# Gripping an oily helical surface: a minibinder for a DUF4281 protein

How do you hold on to a surface that is mostly oil? Our site, on a DUF4281 domain-containing protein from Actinomycetes, is largely helical and rich in aliphatic and aromatic side chains. Burying such groups is favorable, but they offer little of the directionality that tells a partner exactly where to sit.

Here is the target, possibly one domain of the full protein: MTHTAAEPVLHSPAGAAPLAPLGPTRGRVFAAMNASTAPIWLAMILAPRSRLTRLLVRRSVPLHAGFSVAYTGLLGAGMVRSRTRPDFRDPDVLRSQLVDGDVFLAAWSHYLTFDLLVGQWIWQDALTSGRTARIALFLTWMAGPAGHGWYLGQRWWGSRS

And here is the starting minibinder, 83 residues long: MALLLLALFGDDDDDDPEYIESMLEFLLFLANDEDDDDPDVEEIMSVLRKFLKNVMGFSDDETDEFVEAFEEAFETSYEEAKQ

Here is the predicted structure of the unmutated complex.
């Protein structure tokens, strides 16, 4: 075949080629994972001192355990289907593996459960210190490390007095 | 906050305007001094409904069920904390 591969990949958004849709089943899993964490986040942000919030945080252990099972199952399924191994020395291999829907959902579940754990720490620390953490919690929910860093900055300023 | 602003300014896609408006409204609500003594619960639940539907993708039924339960808990918790 001559030059059917248009090589100017440098200017073609090679990574911008539309991905195949995730599909209805994986889309429902994605929505369920997002919805499952929302009550705890909103309670911590909007009603941090409520008994409901304390109950939700205390009873979140089964939710985190469920995410652990989901992560392990999704990652395993994606790795078996792809028949490839992660290569931690090669970021292009790792990036390419995230195209798989199950590997993506595993990574997403990882974000959800760990960001929530960080948020729960922020929530508890703010209650103990009498600090307001609404913005930090929202940022942690939406962006993870940015919210954690914002809260560490709040603690630092508060400790200077 | 700067990160969220950069994300909003960098969206030159054909984004759903309700998504962006609902995200901004929720963020601005959180940034206001909402620790005042007299919260407007109807406003809070209205902002929350828009966020759940337009940002989180909840159905109307899921939103109604969530907001009804959360509103009761929120009012009870706020009155207890105000004491």
């Amino acid at each position: 075949m001559t030059h059917t591969a248009a090589e100017p990949v440098l200017h073609s958004p090679a990574g911008a080629a539309p991905l195949a849709p995730l599909g209805p089943t994986r889309g429902r899993v994605f929505a369920a994972m997002n919805a499952s964490t929302a009550p705890i986040w909103l309670a911590m942000i909007l009603a941090p001192r409520s008994r409901l919030t304390r109950l939700l945080v205390r009873r979140s252990v089964p939710l985190h355990a469920g995410f652990s099972v989901a992560y392990t199952g999704l990652l395993g399924a994606g790795m078996v289907r792809s028949r490839t191994r992660p290569d931690f020395r090669d970021p292009d291999v790792l990036r390419s593996q995230l195209v798989d829907g199950d590997v993506f959902l595993a990574a997403w579940s990882h974000y959800l459960t760990f960001d929530l754990l960080v948020g729960q720490w922020i929530w508890q620390d703010a209650l103990t210190s009498g600090r307001t953490a609404r913005i930090a919690l929202f940022l942690t929910w939406m962006a993870g490390p940015a919210g954690h860093g914002w809260y560490l900055g709040q603690r630092w300023w508060g400790s200077r007095s | 906050m700067a990160l969220l602003l950069l994300a909003l300014f960098g969206d030159d896609d054909d984004d759903d305007p309700e998504y962006i408006e609902s995200m901004l409204e929720f963020l601005l609500f959180l940034a206001n001094d909402e620790d005042d003594d007299d919260p407007d619960v109807e406003e809070i639940m209205s902002v929350l409904r828009k966020f759940l539907k337009n940002v989180m993708g909840f159905s109307d039924d899921e939103t109604d069920e969530f907001v009804e339960a959360f509103e009761e808990a929120f009012e009870t918790s706020y009155e207890e904390a105000k004491q």

All structures and outcomes here come from computation, and none from experiment. We compare each variant with the template, the best design so far. At the outset, the binder cannot be placed on the target with confidence.

## 1. p.Met1Pro/p.Ile44Met

We begin with p.Met1Pro/p.Ile44Met, and the predicted hold on the target is tighter. A definite pose emerges, with Pro1, at the binder's tip, against target Tyr111, and Met44, in helix 3, against target Leu46. Proline rings pair well with aromatic faces, and methionine molds to aliphatic neighbors, so either may help. This becomes the template.

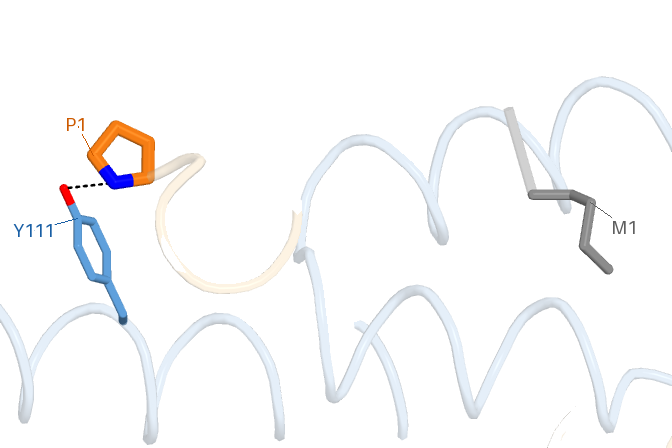
Here p.Met1Pro appears by target Tyr111, with the old binder laid onto the new pose, the old side chain gray, the new one orange and the target blue. In every panel, a dashed line is a polar contact in that particular model; the description keeps to bonds found in a majority of the models.

## 2. p.Leu30Ala/p.Phe51Glu

The p.Leu30Ala/p.Phe51Glu variant is predicted to bind far less strongly than the template. In the template, binder Leu30 in helix 2 covers target Ile45, Arg134 and Phe138, while binder Phe51 in helix 3 meets target Phe138, Trp141 and Met142. The variant has no reliable pose, plausibly because one replacement removes nonpolar bulk and the other would bury a charge.

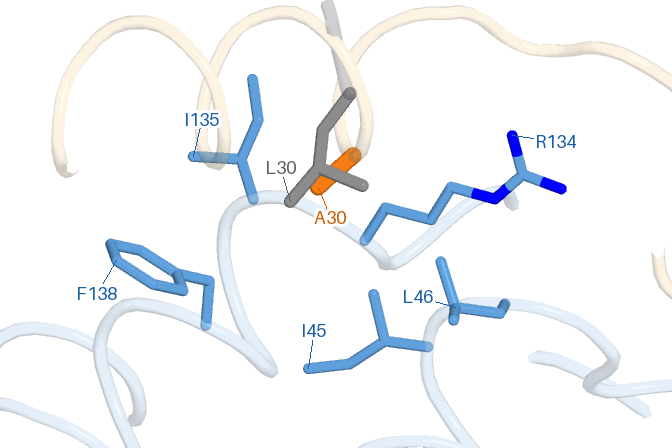
The p.Leu30Ala replacement is shown with target Ile45, Leu46, Arg134, Ile135 and Phe138.

## 3. p.Leu4Ala/p.Thr63Val/p.Phe66Leu

The computed affinity of p.Leu4Ala/p.Thr63Val/p.Phe66Leu comes out behind the template's. In helix 1, Ala4 gives up leucine's contacts with target Trp108 and Met142. In helix 4, Phe66 rests on target Pro39 and Leu42, whereas Leu66 only grazes that proline. Binder position 63 has no lasting contact either way. Lost packing may explain the decline, but we cannot blame one replacement.

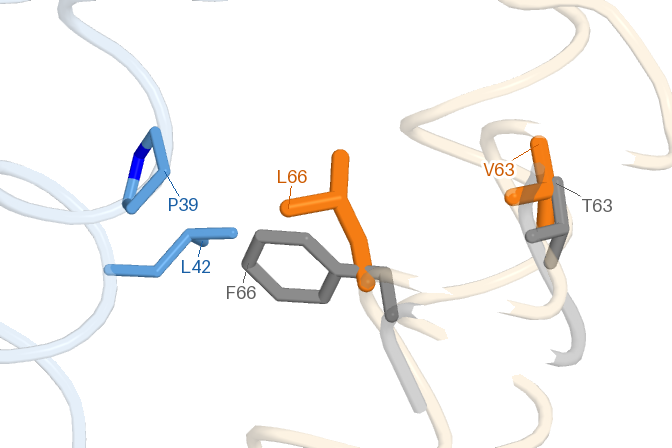
Here are p.Phe66Leu/p.Thr63Val with target Pro39 and Leu42.

## 4. p.Leu28Gly/p.Val47Ala/p.Phe66Leu

Predicted binding with p.Leu28Gly/p.Val47Ala/p.Phe66Leu worsens. Leu66 keeps target Pro39 but loses target Leu42, as does binder Phe26. Binder positions 28 and 47 make no steady contact before or after, though glycine and a smaller side chain could loosen the binder's own helices.

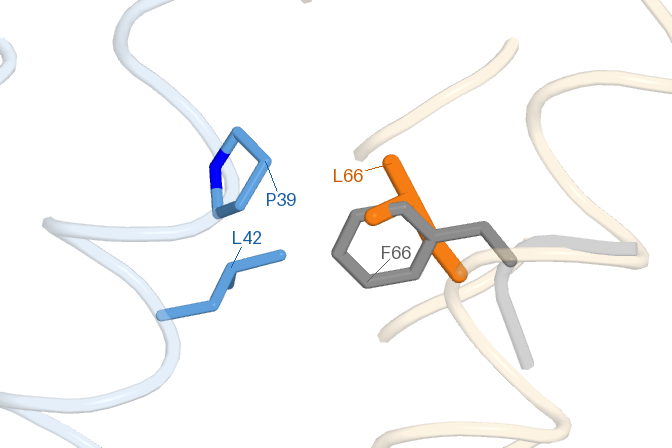
The p.Phe66Leu replacement appears beside target Pro39 and Leu42.

## 5. p.Pro1Glu/p.Leu30Arg

Make the change p.Pro1Glu/p.Leu30Arg, and the modelled grip is far looser. With no dependable pose, we lose Pro1 on target Tyr111 and binder Leu30 on target Ile45, Arg134 and Phe138. Charges probably suit these packing positions poorly, and the new arginine may also repel target Arg134.

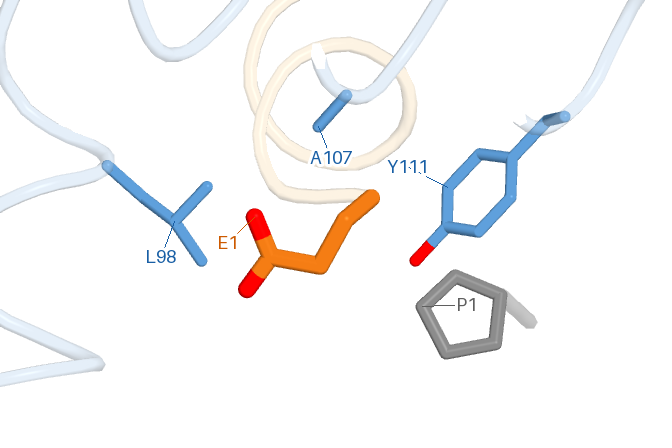
With the variant laid onto the earlier pose, p.Pro1Glu is shown with target Leu98, Ala107 and Tyr111.

## 6. p.Phe51Leu/p.Ala73Val

In the prediction, p.Phe51Leu/p.Ala73Val seems to bind about as strongly as the template, which we keep. Leu51 retains target Phe138 and Trp141 but no longer reaches Met142. In helix 4, Val73 settles against target Leu52, which alanine only brushes. A small loss and a small gain may cancel.

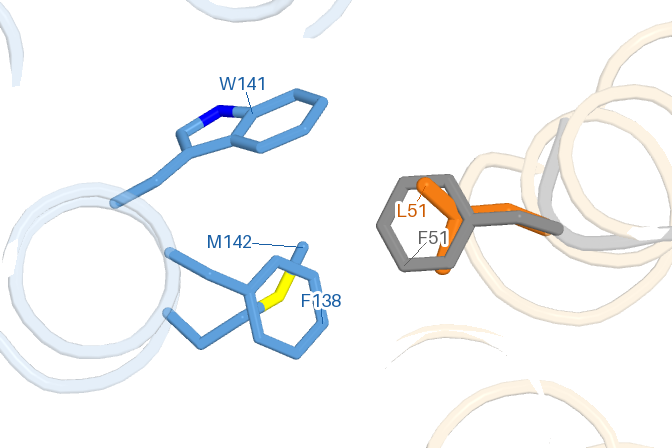
Here p.Phe51Leu is drawn with target Phe138, Trp141 and Met142.

## 7. p.Leu30Ile/p.Phe70Leu

Set against the template, p.Leu30Ile/p.Phe70Leu falls behind in predicted affinity. Ile30 trades target Ile45 for Ile135. In helix 4, Phe70 spans target Leu42, Ala43 and Leu46, but binder Leu70 scarcely reaches the last of these. Losing that broad ring looks the likelier cause, although the pair is not separated.

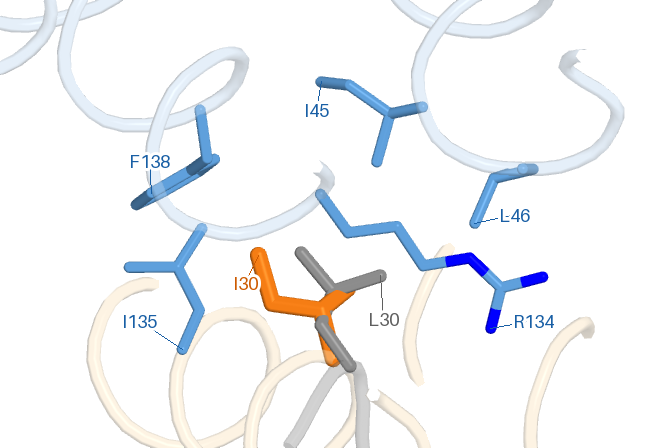
The p.Leu30Ile replacement appears with target Ile45, Leu46, Arg134, Ile135 and Phe138.

## 8. p.Met23Phe/p.Leu28Asn

With p.Met23Phe/p.Leu28Asn, computed binding holds. In helix 2, Phe23 lies on target Phe138 and Met142 just as methionine does, suggesting that either nonpolar group serves. Binder position 28 still has no steady partner on the target. The template stays.

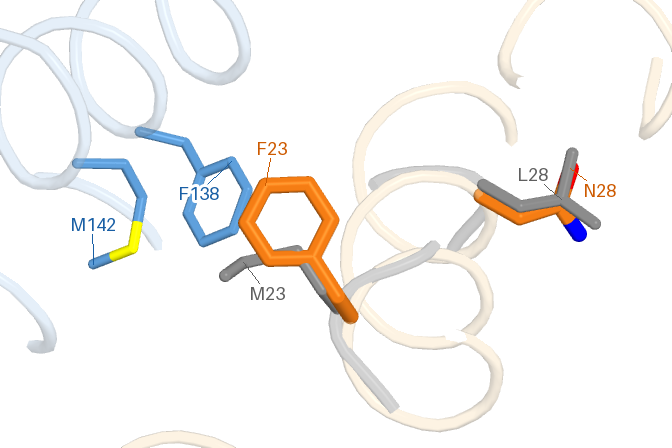
Here are p.Met23Phe/p.Leu28Asn with target Phe138 and Met142.

## 9. p.Leu3Tyr/p.Ala31Val/p.Ala73Ile

The change is p.Leu3Tyr/p.Ala31Val/p.Ala73Ile, and the expected hold is tighter. In helix 1, Leu3 has no lasting contact, but Tyr3 nestles against target Asn34, Trp108 and Met142. It hydrogen-bonds to that asparagine, and its backbone bonds to the methionine's. Binder Val31 and Ile73 turn glancing touches into packing on target Ile135 and Leu52, respectively. Each may fill unused space, and all three carry forward.

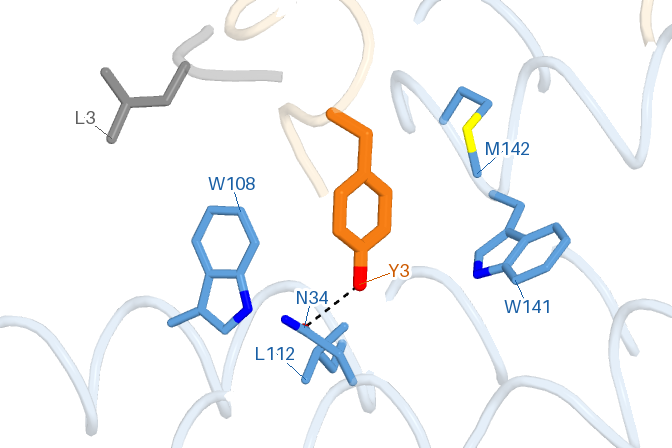
With the old binder laid onto the new pose, p.Leu3Tyr appears among target Asn34, Trp108, Leu112, Trp141 and Met142.

## 10. p.Tyr3Arg/p.Met56Leu/p.Phe70Arg

The p.Tyr3Arg/p.Met56Leu/p.Phe70Arg variant is expected to bind far less strongly than the template. It cannot be placed reliably. Both interface rings give way to charges, and helix 3 loses Met56, which leans on target Asn34 and Trp141. The cost of burying arginines is a reasonable explanation, though the leucine may contribute.

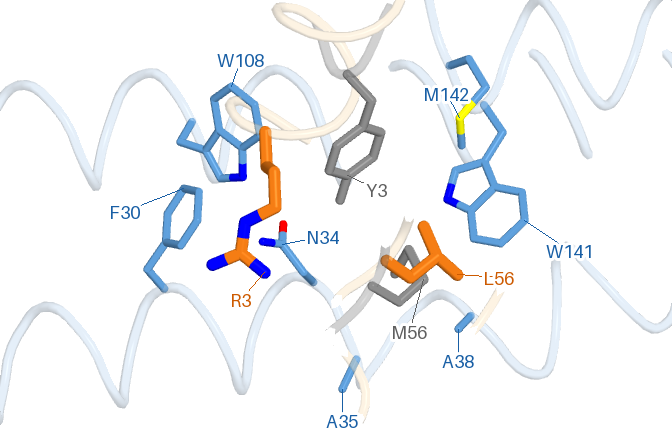
Laid onto the earlier pose, p.Tyr3Arg/p.Met56Leu appear with target residues including Asn34, Trp108, Trp141 and Met142.

## 11. p.Leu30Phe/p.Met44Ala/p.Ile73Gln

The modelled affinity of p.Leu30Phe/p.Met44Ala/p.Ile73Gln comes out far behind. No trustworthy pose remains, so we reason from the template. Binder Phe30 may crowd target Ile45, Arg134 and Phe138, binder Ala44 may fall short of target Leu46, and binder Gln73 would offer an amide to oily target Leu52.

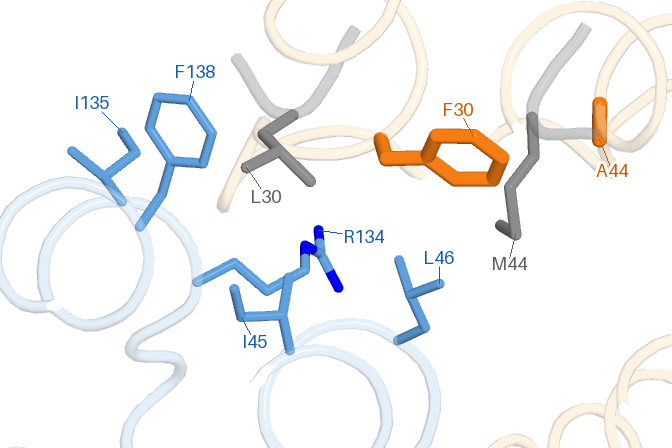
Here are p.Leu30Phe/p.Met44Ala with target Ile45, Leu46, Arg134, Ile135 and Phe138.

## 12. p.Leu30Val/p.Asp33Asn

Predicted binding with p.Leu30Val/p.Asp33Asn improves. Val30 leaves target Ile45 and Phe138, keeps Arg134 and picks up Ile135. Binder Asn33, in helix 2, preserves aspartate's backbone hydrogen bond to target Arg134. Next door, binder Glu34 gains hydrogen bonds to the backbone of target Arg134 and Ile135, so the pair may let this stretch seat better. This is our new template.

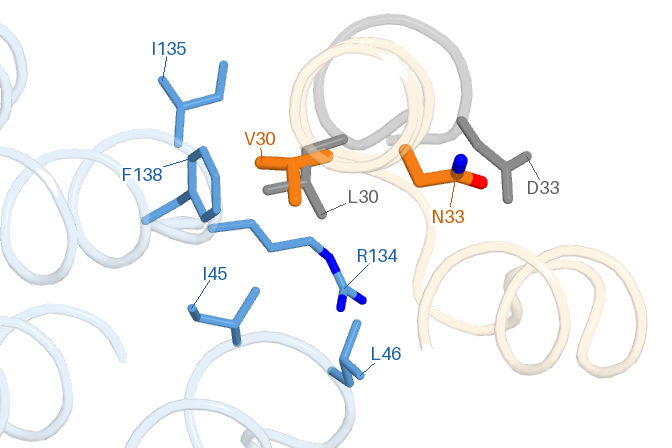
The p.Leu30Val/p.Asp33Asn pair is shown with target Ile45, Leu46, Arg134, Ile135 and Phe138.

## 13. p.Pro39Lys/p.Phe70Tyr

Introduce p.Pro39Lys/p.Phe70Tyr, and the computed hold is looser. The binder's loop proline only skims target Arg134. Lysine there hydrogen-bonds to the backbone of target Leu46, but brings its positive charge near that arginine. Binder Tyr70 abandons target Leu42, Ala43 and Leu46 for the target's own Pro39. Repulsion and a hydroxyl that resists burial could both matter.

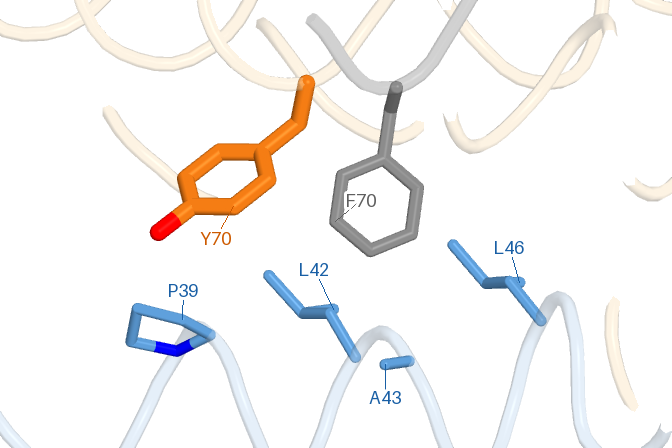
Here p.Phe70Tyr is drawn with target Pro39, Leu42, Ala43 and Leu46.

## 14. p.Ala2Tyr/p.Met56Asn

As modelled, p.Ala2Tyr/p.Met56Asn seems to bind less strongly than the template. In helix 1, where alanine hardly touches, Tyr2 packs against target Trp108 and Tyr111 and hydrogen-bonds to Tyr111 and the Met142 backbone. But binder Asn56 loses methionine's packing on target Asn34 and Trp141. That loss may outweigh the new contacts.

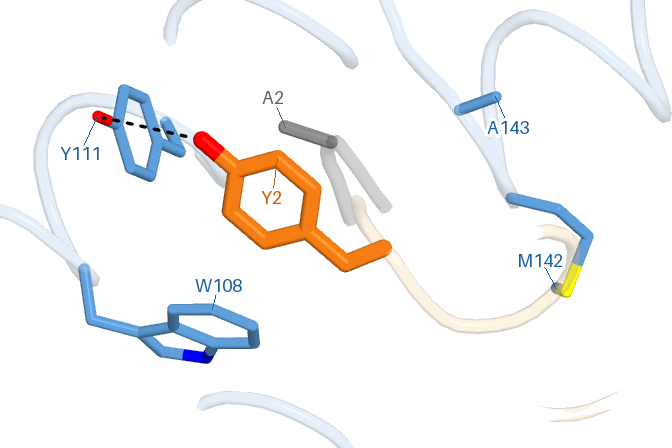
The p.Ala2Tyr replacement appears with target Trp108, Tyr111, Met142 and Ala143.

## 15. p.Ser59Asp/p.Glu62Asp

The predicted affinity of p.Ser59Asp/p.Glu62Asp comes out even. Binder positions 59, in a loop, and 62, in helix 4, make no persistent target contact before or after, which fits that result. We keep the template.

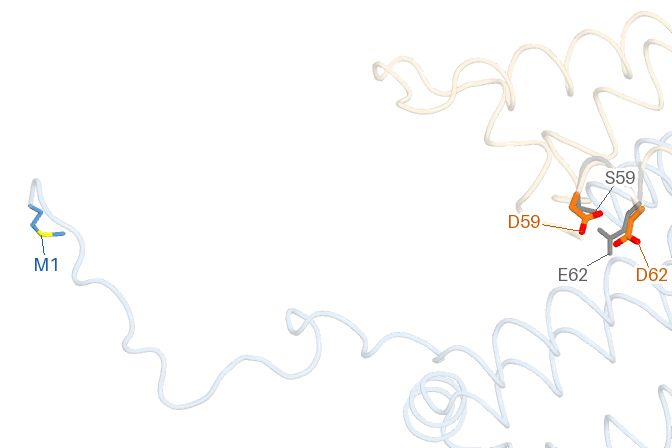
Here are p.Glu62Asp/p.Ser59Asp with target Met1.

## 16. p.Pro1Ser/p.Phe58Asp/p.Ile73Leu

With p.Pro1Ser/p.Phe58Asp/p.Ile73Leu, expected binding worsens sharply. The template's Pro1 sits against target Trp108, Tyr111 and Leu112, with a backbone hydrogen bond to Ala143, whereas serine merely skims the area. Binder Asp58, in a loop, loses phenylalanine's contact with target Ala35, and binder Leu73 just grazes target Leu52. Binder Phe51 and Met56 lose packing too, suggesting that the disturbance spreads.

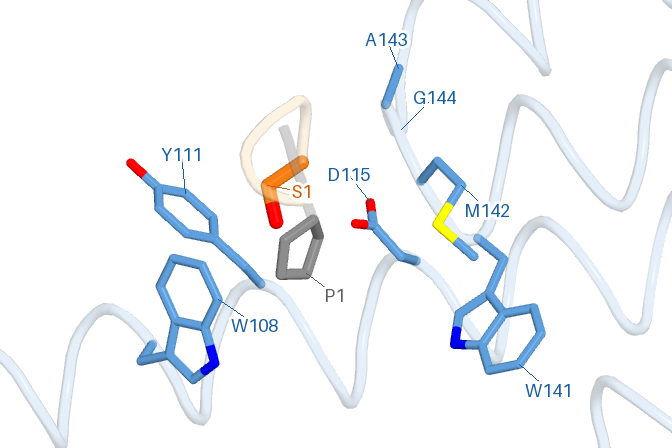
Here p.Pro1Ser is shown with target residues including Trp108, Tyr111, Asp115 and Ala143.

## 17. p.Leu4Ala/p.Phe66Leu/p.Phe74Val

Now take p.Leu4Ala/p.Phe66Leu/p.Phe74Val: the predicted grip is tighter. Binder position 4 exchanges a backbone hydrogen bond with target Met142 for packing on it. Binder Leu66 lets go of target Pro39 and Leu42, and Val74, in helix 4, keeps target Leu46 but drops Ala47. Elsewhere, binder Val30, Phe70 and Ser77 gain target Phe138, Pro39 and Ser50, respectively.

These mixed contacts do not clearly explain the gain. Two of the replacements also occur in earlier losing variants, so context probably matters. All three enter the template.

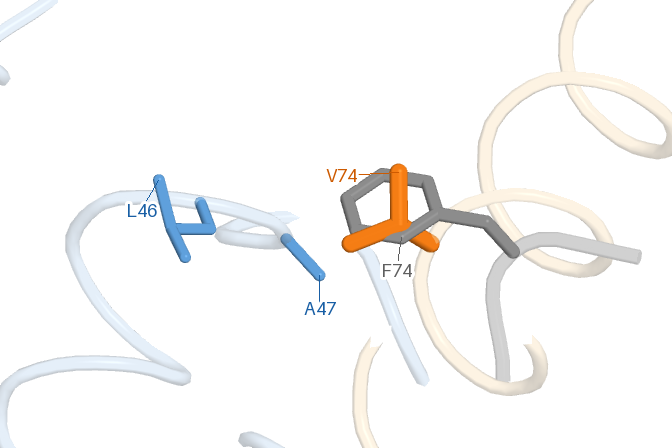
The p.Phe74Val replacement appears beside target Leu46 and Ala47.

## 18. p.Ala2Leu/p.Leu5Tyr/p.Met23Phe

The p.Ala2Leu/p.Leu5Tyr/p.Met23Phe variant is computed to bind about as strongly as the template. In helix 1, position 2 remains marginal and Tyr5 loses leucine's contact with target Ala143. Binder Phe23 again matches methionine on target Phe138 and Met142. None is kept.

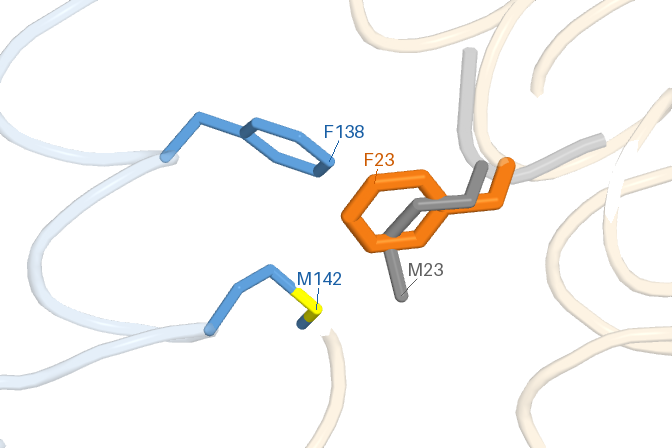
Here p.Met23Phe is drawn with target Phe138 and Met142.

## What this target asks of a binder

The best design is variant 17, with a confidently modelled interface and far better predicted binding than the start. It carries p.Met1Pro/p.Leu3Tyr/p.Leu4Ala/p.Leu30Val/p.Ala31Val/p.Asp33Asn/p.Ile44Met/p.Phe66Leu/p.Ala73Ile/p.Phe74Val.

Its sequence is: PAYALLALFGDDDDDDPEYIESMLEFLLFVVNNEDDDDPDVEEMMSVLRKFLKNVMGFSDDETDELVEAFEEIVETSYEEAKQ

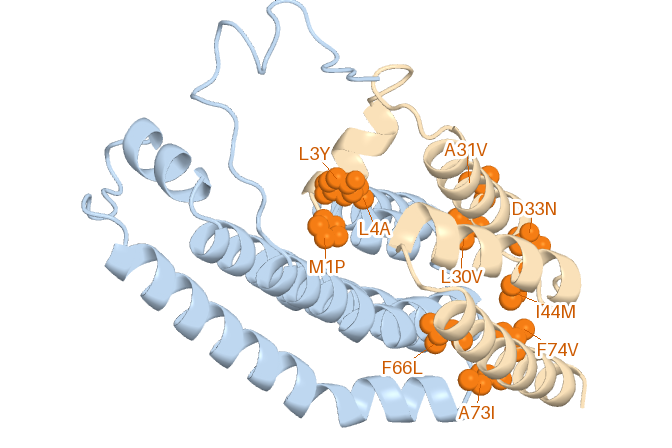
The whole final complex shows the target in pale blue and the binder in pale orange, with side chains that differ from the start as orange spheres.

Because every variant combines replacements, our lessons about single positions are inferences. The predictions favor broad, fitted nonpolar coverage. That means binder Pro1 against target Trp108 and Tyr111, and large nonpolar side chains at binder positions 23, 26 and 51 around target Phe138. It means binder Met56 on target Trp141, binder Phe58 on target Ala35 and binder Phe70 over target Leu42. Binder Met44, Leu48 and Val74 cover target Leu46, and binder Ile73 meets target Leu52. Binder Tyr3 arrives with an improvement, though its contacts do not persist in the final model.

Around target Arg134 and Ile135, the predictions favor compact valines at binder positions 30 and 31, followed by a hydrogen-bonding stretch from Asn33 to Asp36. They disfavor variants that put charged or polar groups at the main packing positions, a positive charge near target Arg134, or leucine, tyrosine or arginine in place of binder Phe70. Extra bulk is no sure gain: the favored binder matches oil with oil of a fitting shape, and places its polar groups where they find partners.